The binder covers a patch on the ATP synthase delta subunit of Gammaproteobacteria where hydrophobic helix faces lie beside a short loop, edged with polar and charged side chains. It is a 71-residue minibinder that meets this surface with its first and third helices.

Target sequence: MAELTTVARPYAKAVFAHATEVKNQSQWRGFLQKAATITSDEAMVEVLKNPAVSVKVKCAMLADLTKEADVDGSLSLFEALSHYGRLLALPAISSEFDTLLAEREKALDVTITSAFRLEAQEVQLLESKLKKQYKGKSIRIQTVVDQSLIGGFEIRSSDTVIDATVRGRLSKIAESLTA

Starting binder sequence: MSEEGRRLVARANALIEQLIAHEIDEAEFNRRFNAVMDEVDALPDDDEAKRPARHIRQAARVLLRLWRLHQ

In silico complex, binder last:
Amino acid sequence: MAELTTVARPYAKAVFAHATEVKNQSQWRGFLQKAATITSDEAMVEVLKNPAVSVKVKCAMLADLTKEADVDGSLSLFEALSHYGRLLALPAISSEFDTLLAEREKALDVTITSAFRLEAQEVQLLESKLKKQYKGKSIRIQTVVDQSLIGGFEIRSSDTVIDATVRGRLSKIAESLTA
Amino acid sequence: MSEEGRRLVARANALIEQLIAHEIDEAEFNRRFNAVMDEVDALPDDDEAKRPARHIRQAARVLLRLWRLHQ
Repeated sequence: MAELTTVARPYAKAVFAHATEVKNQSQWRGFLQKAATITSDEAMVEVLKNPAVSVKVKCAMLADLTKEADVDGSLSLFEALSHYGRLLALPAISSEFDTLLAEREKALDVTITSAFRLEAQEVQLLESKLKKQYKGKSIRIQTVVDQSLIGGFEIRSSDTVIDATVRGRLSKIAESLTA
Repeated sequence: MSEEGRRLVARANALIEQLIAHEIDEAEFNRRFNAVMDEVDALPDDDEAKRPARHIRQAARVLLRLWRLHQ
């Protein structure tokens, strides 16, 4: 139980990173849920534990049984897990993927572009203001220097839903820090 | 495990692969798989292939049941 959860975390992180890059997290969530259901079946668990059933057969069975929820890369995941006898970690992988998805949906990535490098204290002040405004969000700030900017800041976020009013307030605060 | 037992176990696994790949249908699978199991049954009573062969047979049953349930 705890061993499977610990083993599952690296796999879930790798799959989540891939799904985020390709932007198909919803499809991967559905695939992992189907795979978790199949690998939780008592009779399937006994099949997966048995070394007499070849790894190739185990992977082929799982791939076929999940084909209606299939995603690109699913066979590679089955093969990677089977290499170390970890196909039974799939329910824990599904659970951890859901956790990562929930955490990502709470995250707000912010890029601050400025003419001069911001000091750590200035970044911390901006971070605290964002945390105040967006309670419940995990704020991640990245800074970029662009010397072509004249006397100002450019604030961008990964979430296109950020209110223009909030963006304007942050720009005013950032400008006051450079005065 | 005897050499013949090892060969029969490998054939049993390969037949399941062929069934999943649709290279043979269920009727052909049953004919060939039952023939393999008959050959396993003909092995000496103490041949260590008999236990793995029964497990592979159970995997085929699980596959066919889950196909009907999840498709």

Every structure and outcome here is computed, and none rests on a binding measurement. Each candidate makes one substitution in the template, meaning the best binder design so far.

Problem: L69, on the binder's helix 3, has no lasting contact with the target. What does L69Q do?

Solution: It is predicted to be very helpful, and the candidate becomes the template. Q69 makes no lasting contact either, although binder L63 now reaches target L65. Glutamine may suit an exposed site better than leucine, but the contacts do not explain so large a gain.

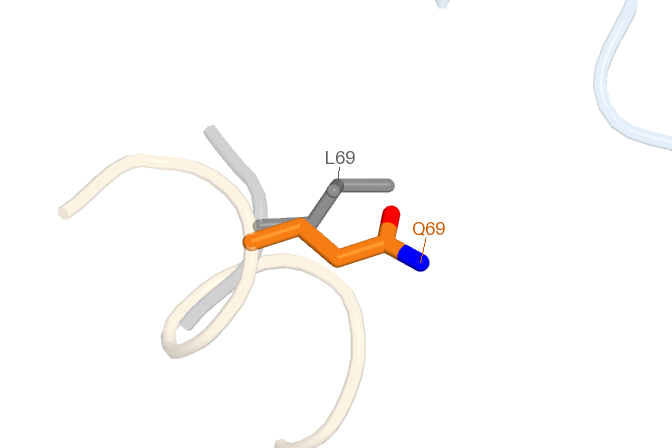
L69Q, with the old side chain gray and the new one orange; target residues, blue in close-ups, are too distant to appear here. In every panel, a dashed line is a polar contact in that particular model; the text counts only contacts that most of the models share.

Problem: Binder H55, on helix 3, lies against target N50 and hydrogen-bonds to it. How does H55Y fare?

Solution: The candidate is predicted to bind more weakly, so H55 stays. Tyrosine still touches N50 but forms no hydrogen bond, probably because its hydroxyl sits farther out than histidine's ring nitrogens.

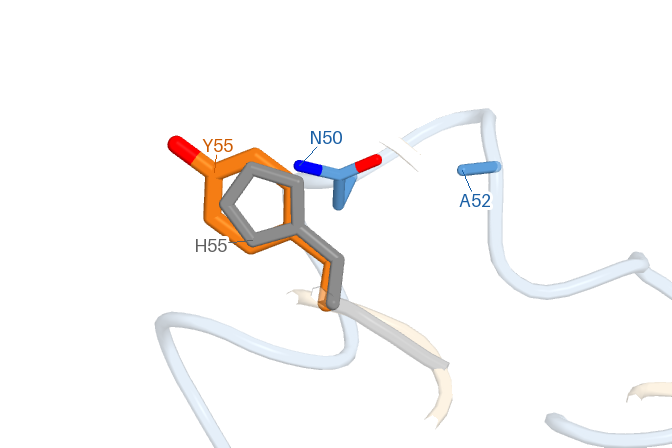
H55Y beside target N50 and A52.

Problem: Binder R65, on helix 3, forms a salt bridge with target D41. What follows from R65Y?

Solution: Predicted binding is much weaker, and the template stands. Y65 has no stable partner, and two other contacts disappear: binder I56 with target V53, and binder L63 with target L65. A neutral ring cannot replace the salt bridge, whose loss is the likely cost.

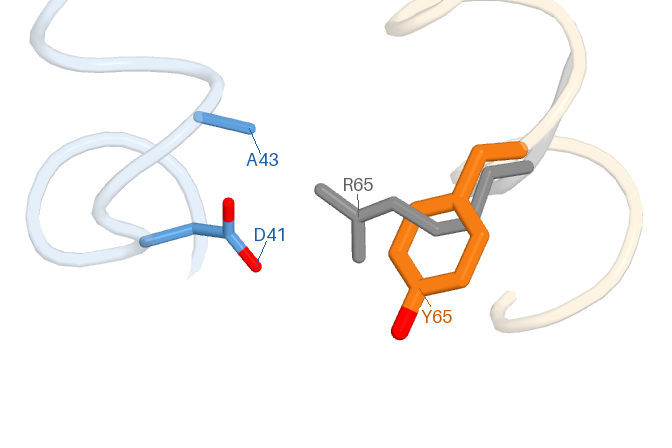
R65Y with target D41 and A43.

Problem: On helix 1, binder N13 hydrogen-bonds to the backbone of target A52 and S54 and rests against S54 and V57. What happens with N13M?

Solution: This is predicted to be very harmful and is dropped. Methionine touches target V53 and V57, but the hydrogen bonds go, as do contacts made by binder I16 and I56. The target loop seems to need a polar partner here.

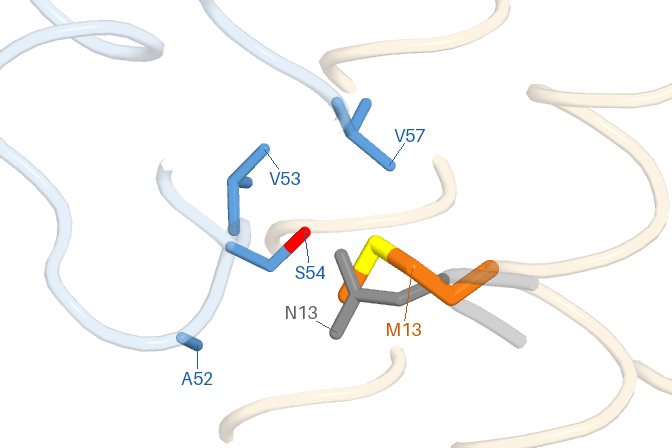
N13M among target A52, V53, S54 and V57.

Problem: R65K puts a different positive side chain in place of the arginine paired with target D41. What is the effect?

Solution: The candidate is predicted to bind much more weakly, so R65 remains. Lysine holds no steady contact, while binder V62 loses target M44 and binder L63 loses target L65. Charge alone appears insufficient; arginine's reach and broad guanidinium group probably matter.

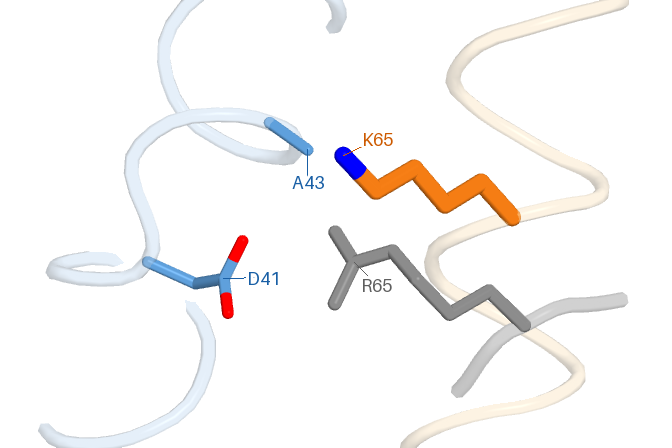
R65K with target D41 and A43.

Problem: Binder I56, on helix 3, sits against target A52 and V53. How does I56F compare?

Solution: It is predicted to be very harmful and is set aside. The binder can no longer be placed reliably on the target, so there are no new contacts to interpret. The rigid ring may be too bulky beside the loop.

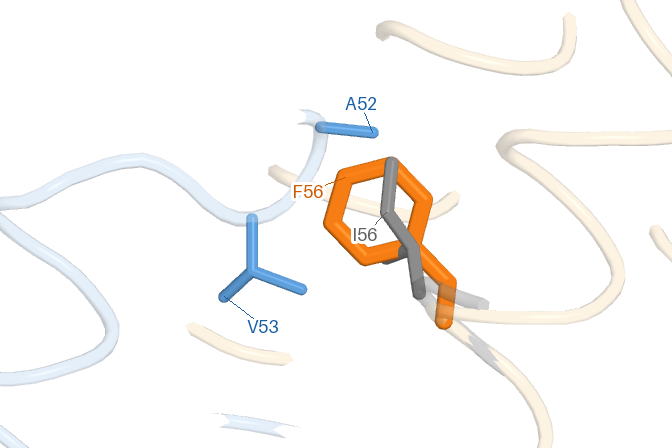
I56F near target A52 and V53.

Problem: N13S puts a smaller polar residue where asparagine bonds to the backbone of target A52 and S54. What results?

Solution: Much weaker binding is predicted, and the template is unchanged. Serine only grazes target V57; binder I56 loses its contacts, though binder H55 gains target A52. Serine is presumably too short to bond to the loop.

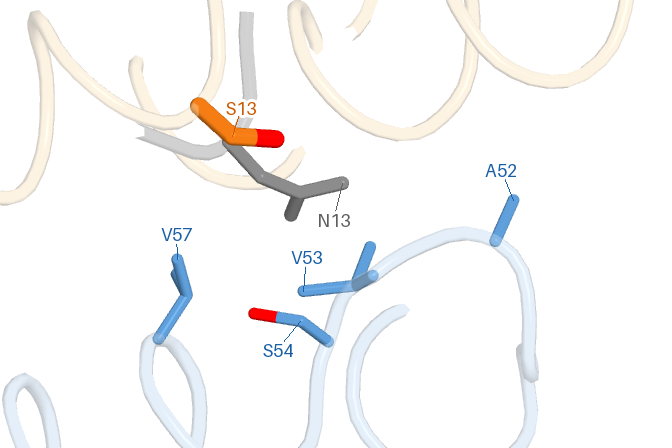
N13S among target A52, V53, S54 and V57.

Problem: Near the end of helix 3, binder H70 hydrogen-bonds to target K34. What does H70F bring?

Solution: The substitution is predicted to be harmful and is not kept. Phenylalanine lies against target K34, T37 and I38 but cannot form the hydrogen bond. The added hydrophobic contact apparently fails to repay that loss.

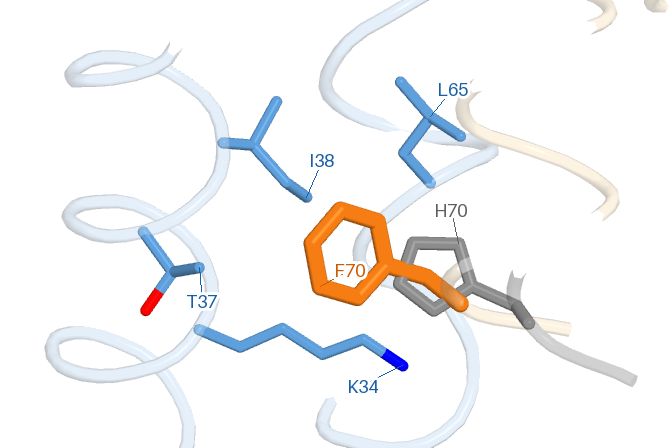
H70F with target K34, T37, I38 and L65.

Problem: Binder V62, on helix 3, touches target A43, M44 and V47. What comes of V62W?

Solution: The change is predicted to be very harmful, so valine stays. No trustworthy bound arrangement emerges. Tryptophan may simply overfill a space that suits a small hydrophobic side chain.

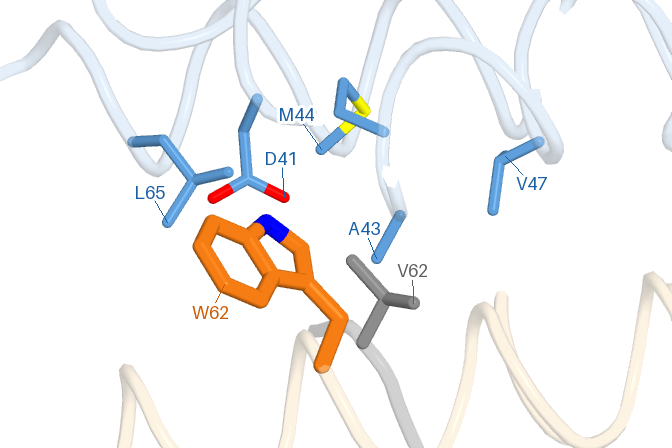
V62W with target D41, A43, M44, V47 and L65.

Problem: H55F replaces the histidine bonded to target N50 with a nonpolar ring. How does it do?

Solution: This candidate is predicted to bind much more weakly and is discarded. Like tyrosine, phenylalanine touches N50 without bonding to it. Both results suggest that the hydrogen bond matters, though the contacts do not explain why phenylalanine fares worse.

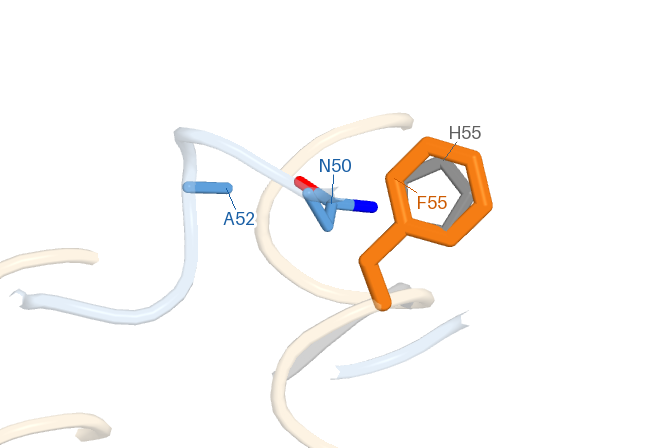
H55F beside target N50 and A52.

Problem: Binder A59, on helix 3, rests on target V47 and V53. What does A59T do?

Solution: It is predicted to be very harmful, and alanine is retained. The model gives no dependable placement for the binder. Where the helix approaches this closely, there may be no room for threonine's branch and no partner for its hydroxyl.

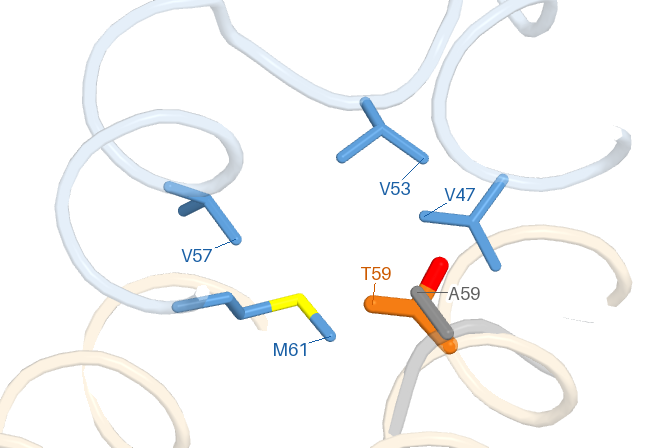
A59T facing target V47, V53, V57 and M61.

Problem: In the template, binder E17 on helix 1 lies along target K56 and V57. What about E17S?

Solution: Binding is predicted to weaken, so E17 stays. Serine only brushes those residues, and binder L63 loses target L65. Glutamate's length, and its negative charge near the lysine, are probably both missed.

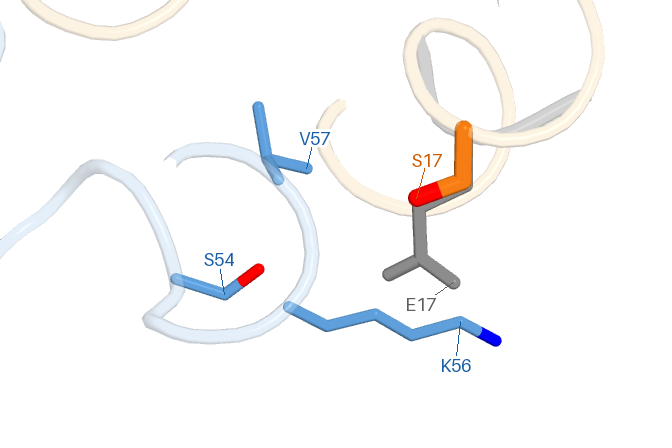
E17S near target S54, K56 and V57.

Problem: N13Q lengthens by one carbon the side chain that bonds to the backbone of target A52 and S54. How does the candidate fare?

Solution: It is predicted to bind more tightly and becomes the template, keeping Q69. Q13 hydrogen-bonds to both the backbone and side chain of target S54 and still touches V57. Binder H55 gains target A52, while binder I56 loses its contacts. Methionine and serine lose the I56 contacts too, so the likely difference is an amide that reaches the loop.

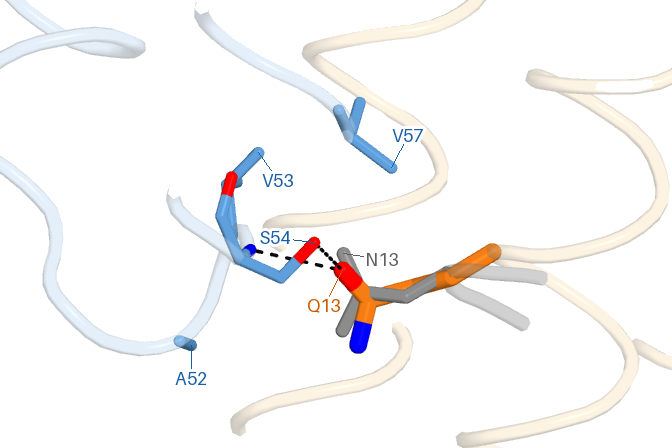
N13Q among target A52, V53, S54 and V57.

Problem: Binder E17 now forms a salt bridge with target K56, besides touching K56 and V57. What follows from E17W?

Solution: The substitution is predicted to be very harmful and is rejected. Tryptophan touches only K56, with no salt bridge. Binder Q13 gains a bond to the backbone of target A52 but leaves V57. Taken with serine, this suggests that bulk cannot stand in for negative charge here.

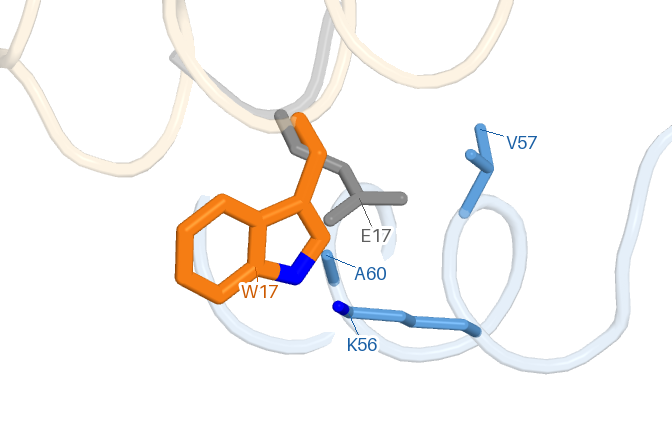
E17W near target K56, V57 and A60.

Problem: Binder L63, on helix 3, contacts target M61 and L65. What is the effect of L63Y?

Solution: It is predicted to be helpful and joins Q13 and Q69 in the template. Tyrosine keeps both contacts, and also touches and hydrogen-bonds to target D64. Binder H22, in a loop, now bonds to D64 too, and binder L66 reaches target D41. On helix 1, Q13 loses its bond to the S54 backbone, and Q13 and E17 both leave target V57. A ring tipped with a hydroxyl plausibly suits this border between hydrophobic and charged surface.

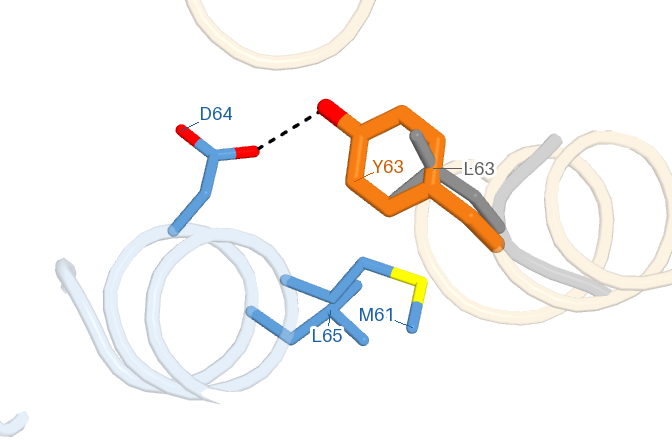
L63Y with target M61, D64 and L65.

Problem: Binder I20, on helix 1, sits against target A60 and M61. What happens with I20F?

Solution: Much weaker binding is predicted, and the template holds. Phenylalanine adds target V57, and binder H22 bonds to target K67, but binder A59 loses target V53. The larger ring may shift the close fit of helix 3.

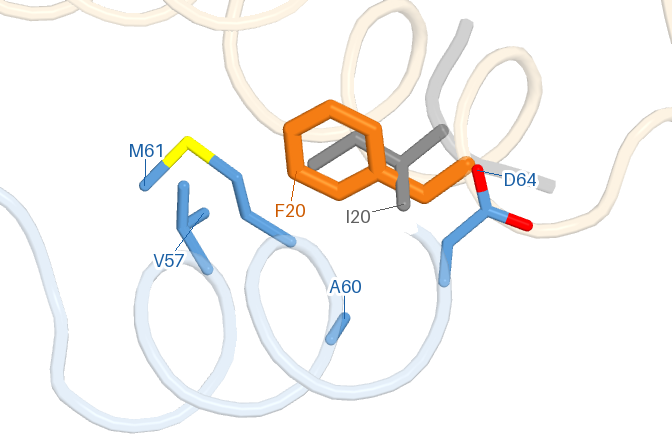
I20F with target V57, A60, M61 and D64.

Problem: I20H puts a polar ring where isoleucine meets target A60 and M61. How does that compare?

Solution: It is predicted to be very harmful, so I20 remains. Histidine keeps only M61. Since both rings fare poorly, the site seems to prefer a compact aliphatic side chain.

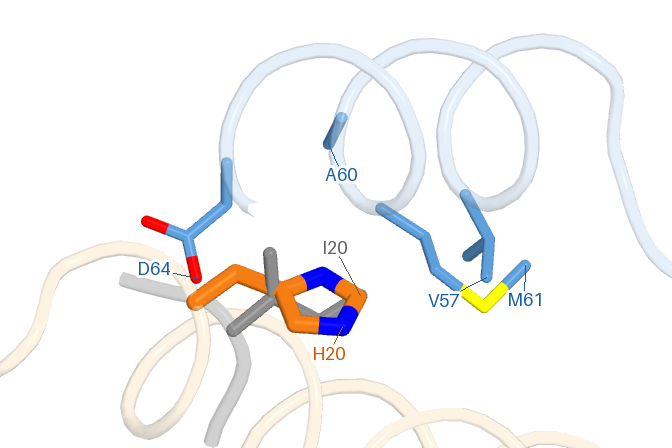
I20H with target V57, A60, M61 and D64.

The best design overall carries N13Q, L63Y and L69Q. It is predicted to bind much more tightly than the starting binder, and its interface is modelled with confidence.

Final binder sequence: MSEEGRRLVARAQALIEQLIAHEIDEAEFNRRFNAVMDEVDALPDDDEAKRPARHIRQAARVYLRLWRQHQ

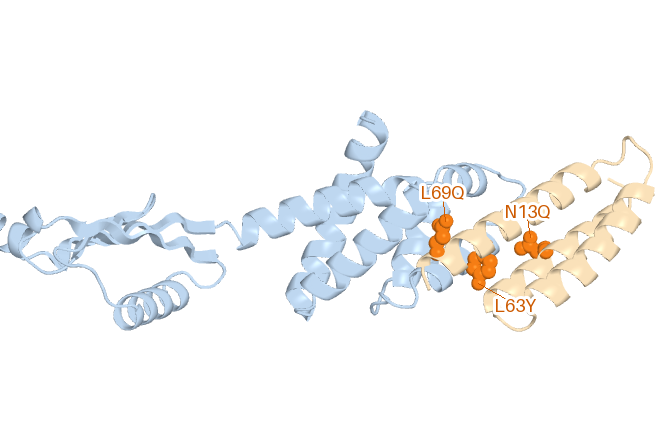
The final complex, with the target pale blue, the binder pale orange and the side chains that differ from the start as orange spheres.

Against this target, the predictions favor a closely fitted hydrophobic center: binder I16 on target V57, I20 on target A60 and M61, A59 on target V47 and V53, and V62 on target A43, M44 and V47. Binder L66 and W67 extend it over target L65, as does Y63, whose hydroxyl also finds a partner.

Around that center, they favor polar side chains of the right reach. Binder Q13 offers an amide to target S54, H55 bonds to target N50, and Y63 and H22 bond to target D64. Binder E17 and R65 pair with the opposite charges of target K56 and D41. Histidine is preferred at binder position 70, beside target K34, and glutamine at 69, away from the interface.

They disfavor added bulk at binder positions 20, 56, 59 and 62, trading a hydrogen bond or salt bridge for hydrophobic contact, and shortening a polar side chain at 13, 17 or 65, even when its charge is preserved.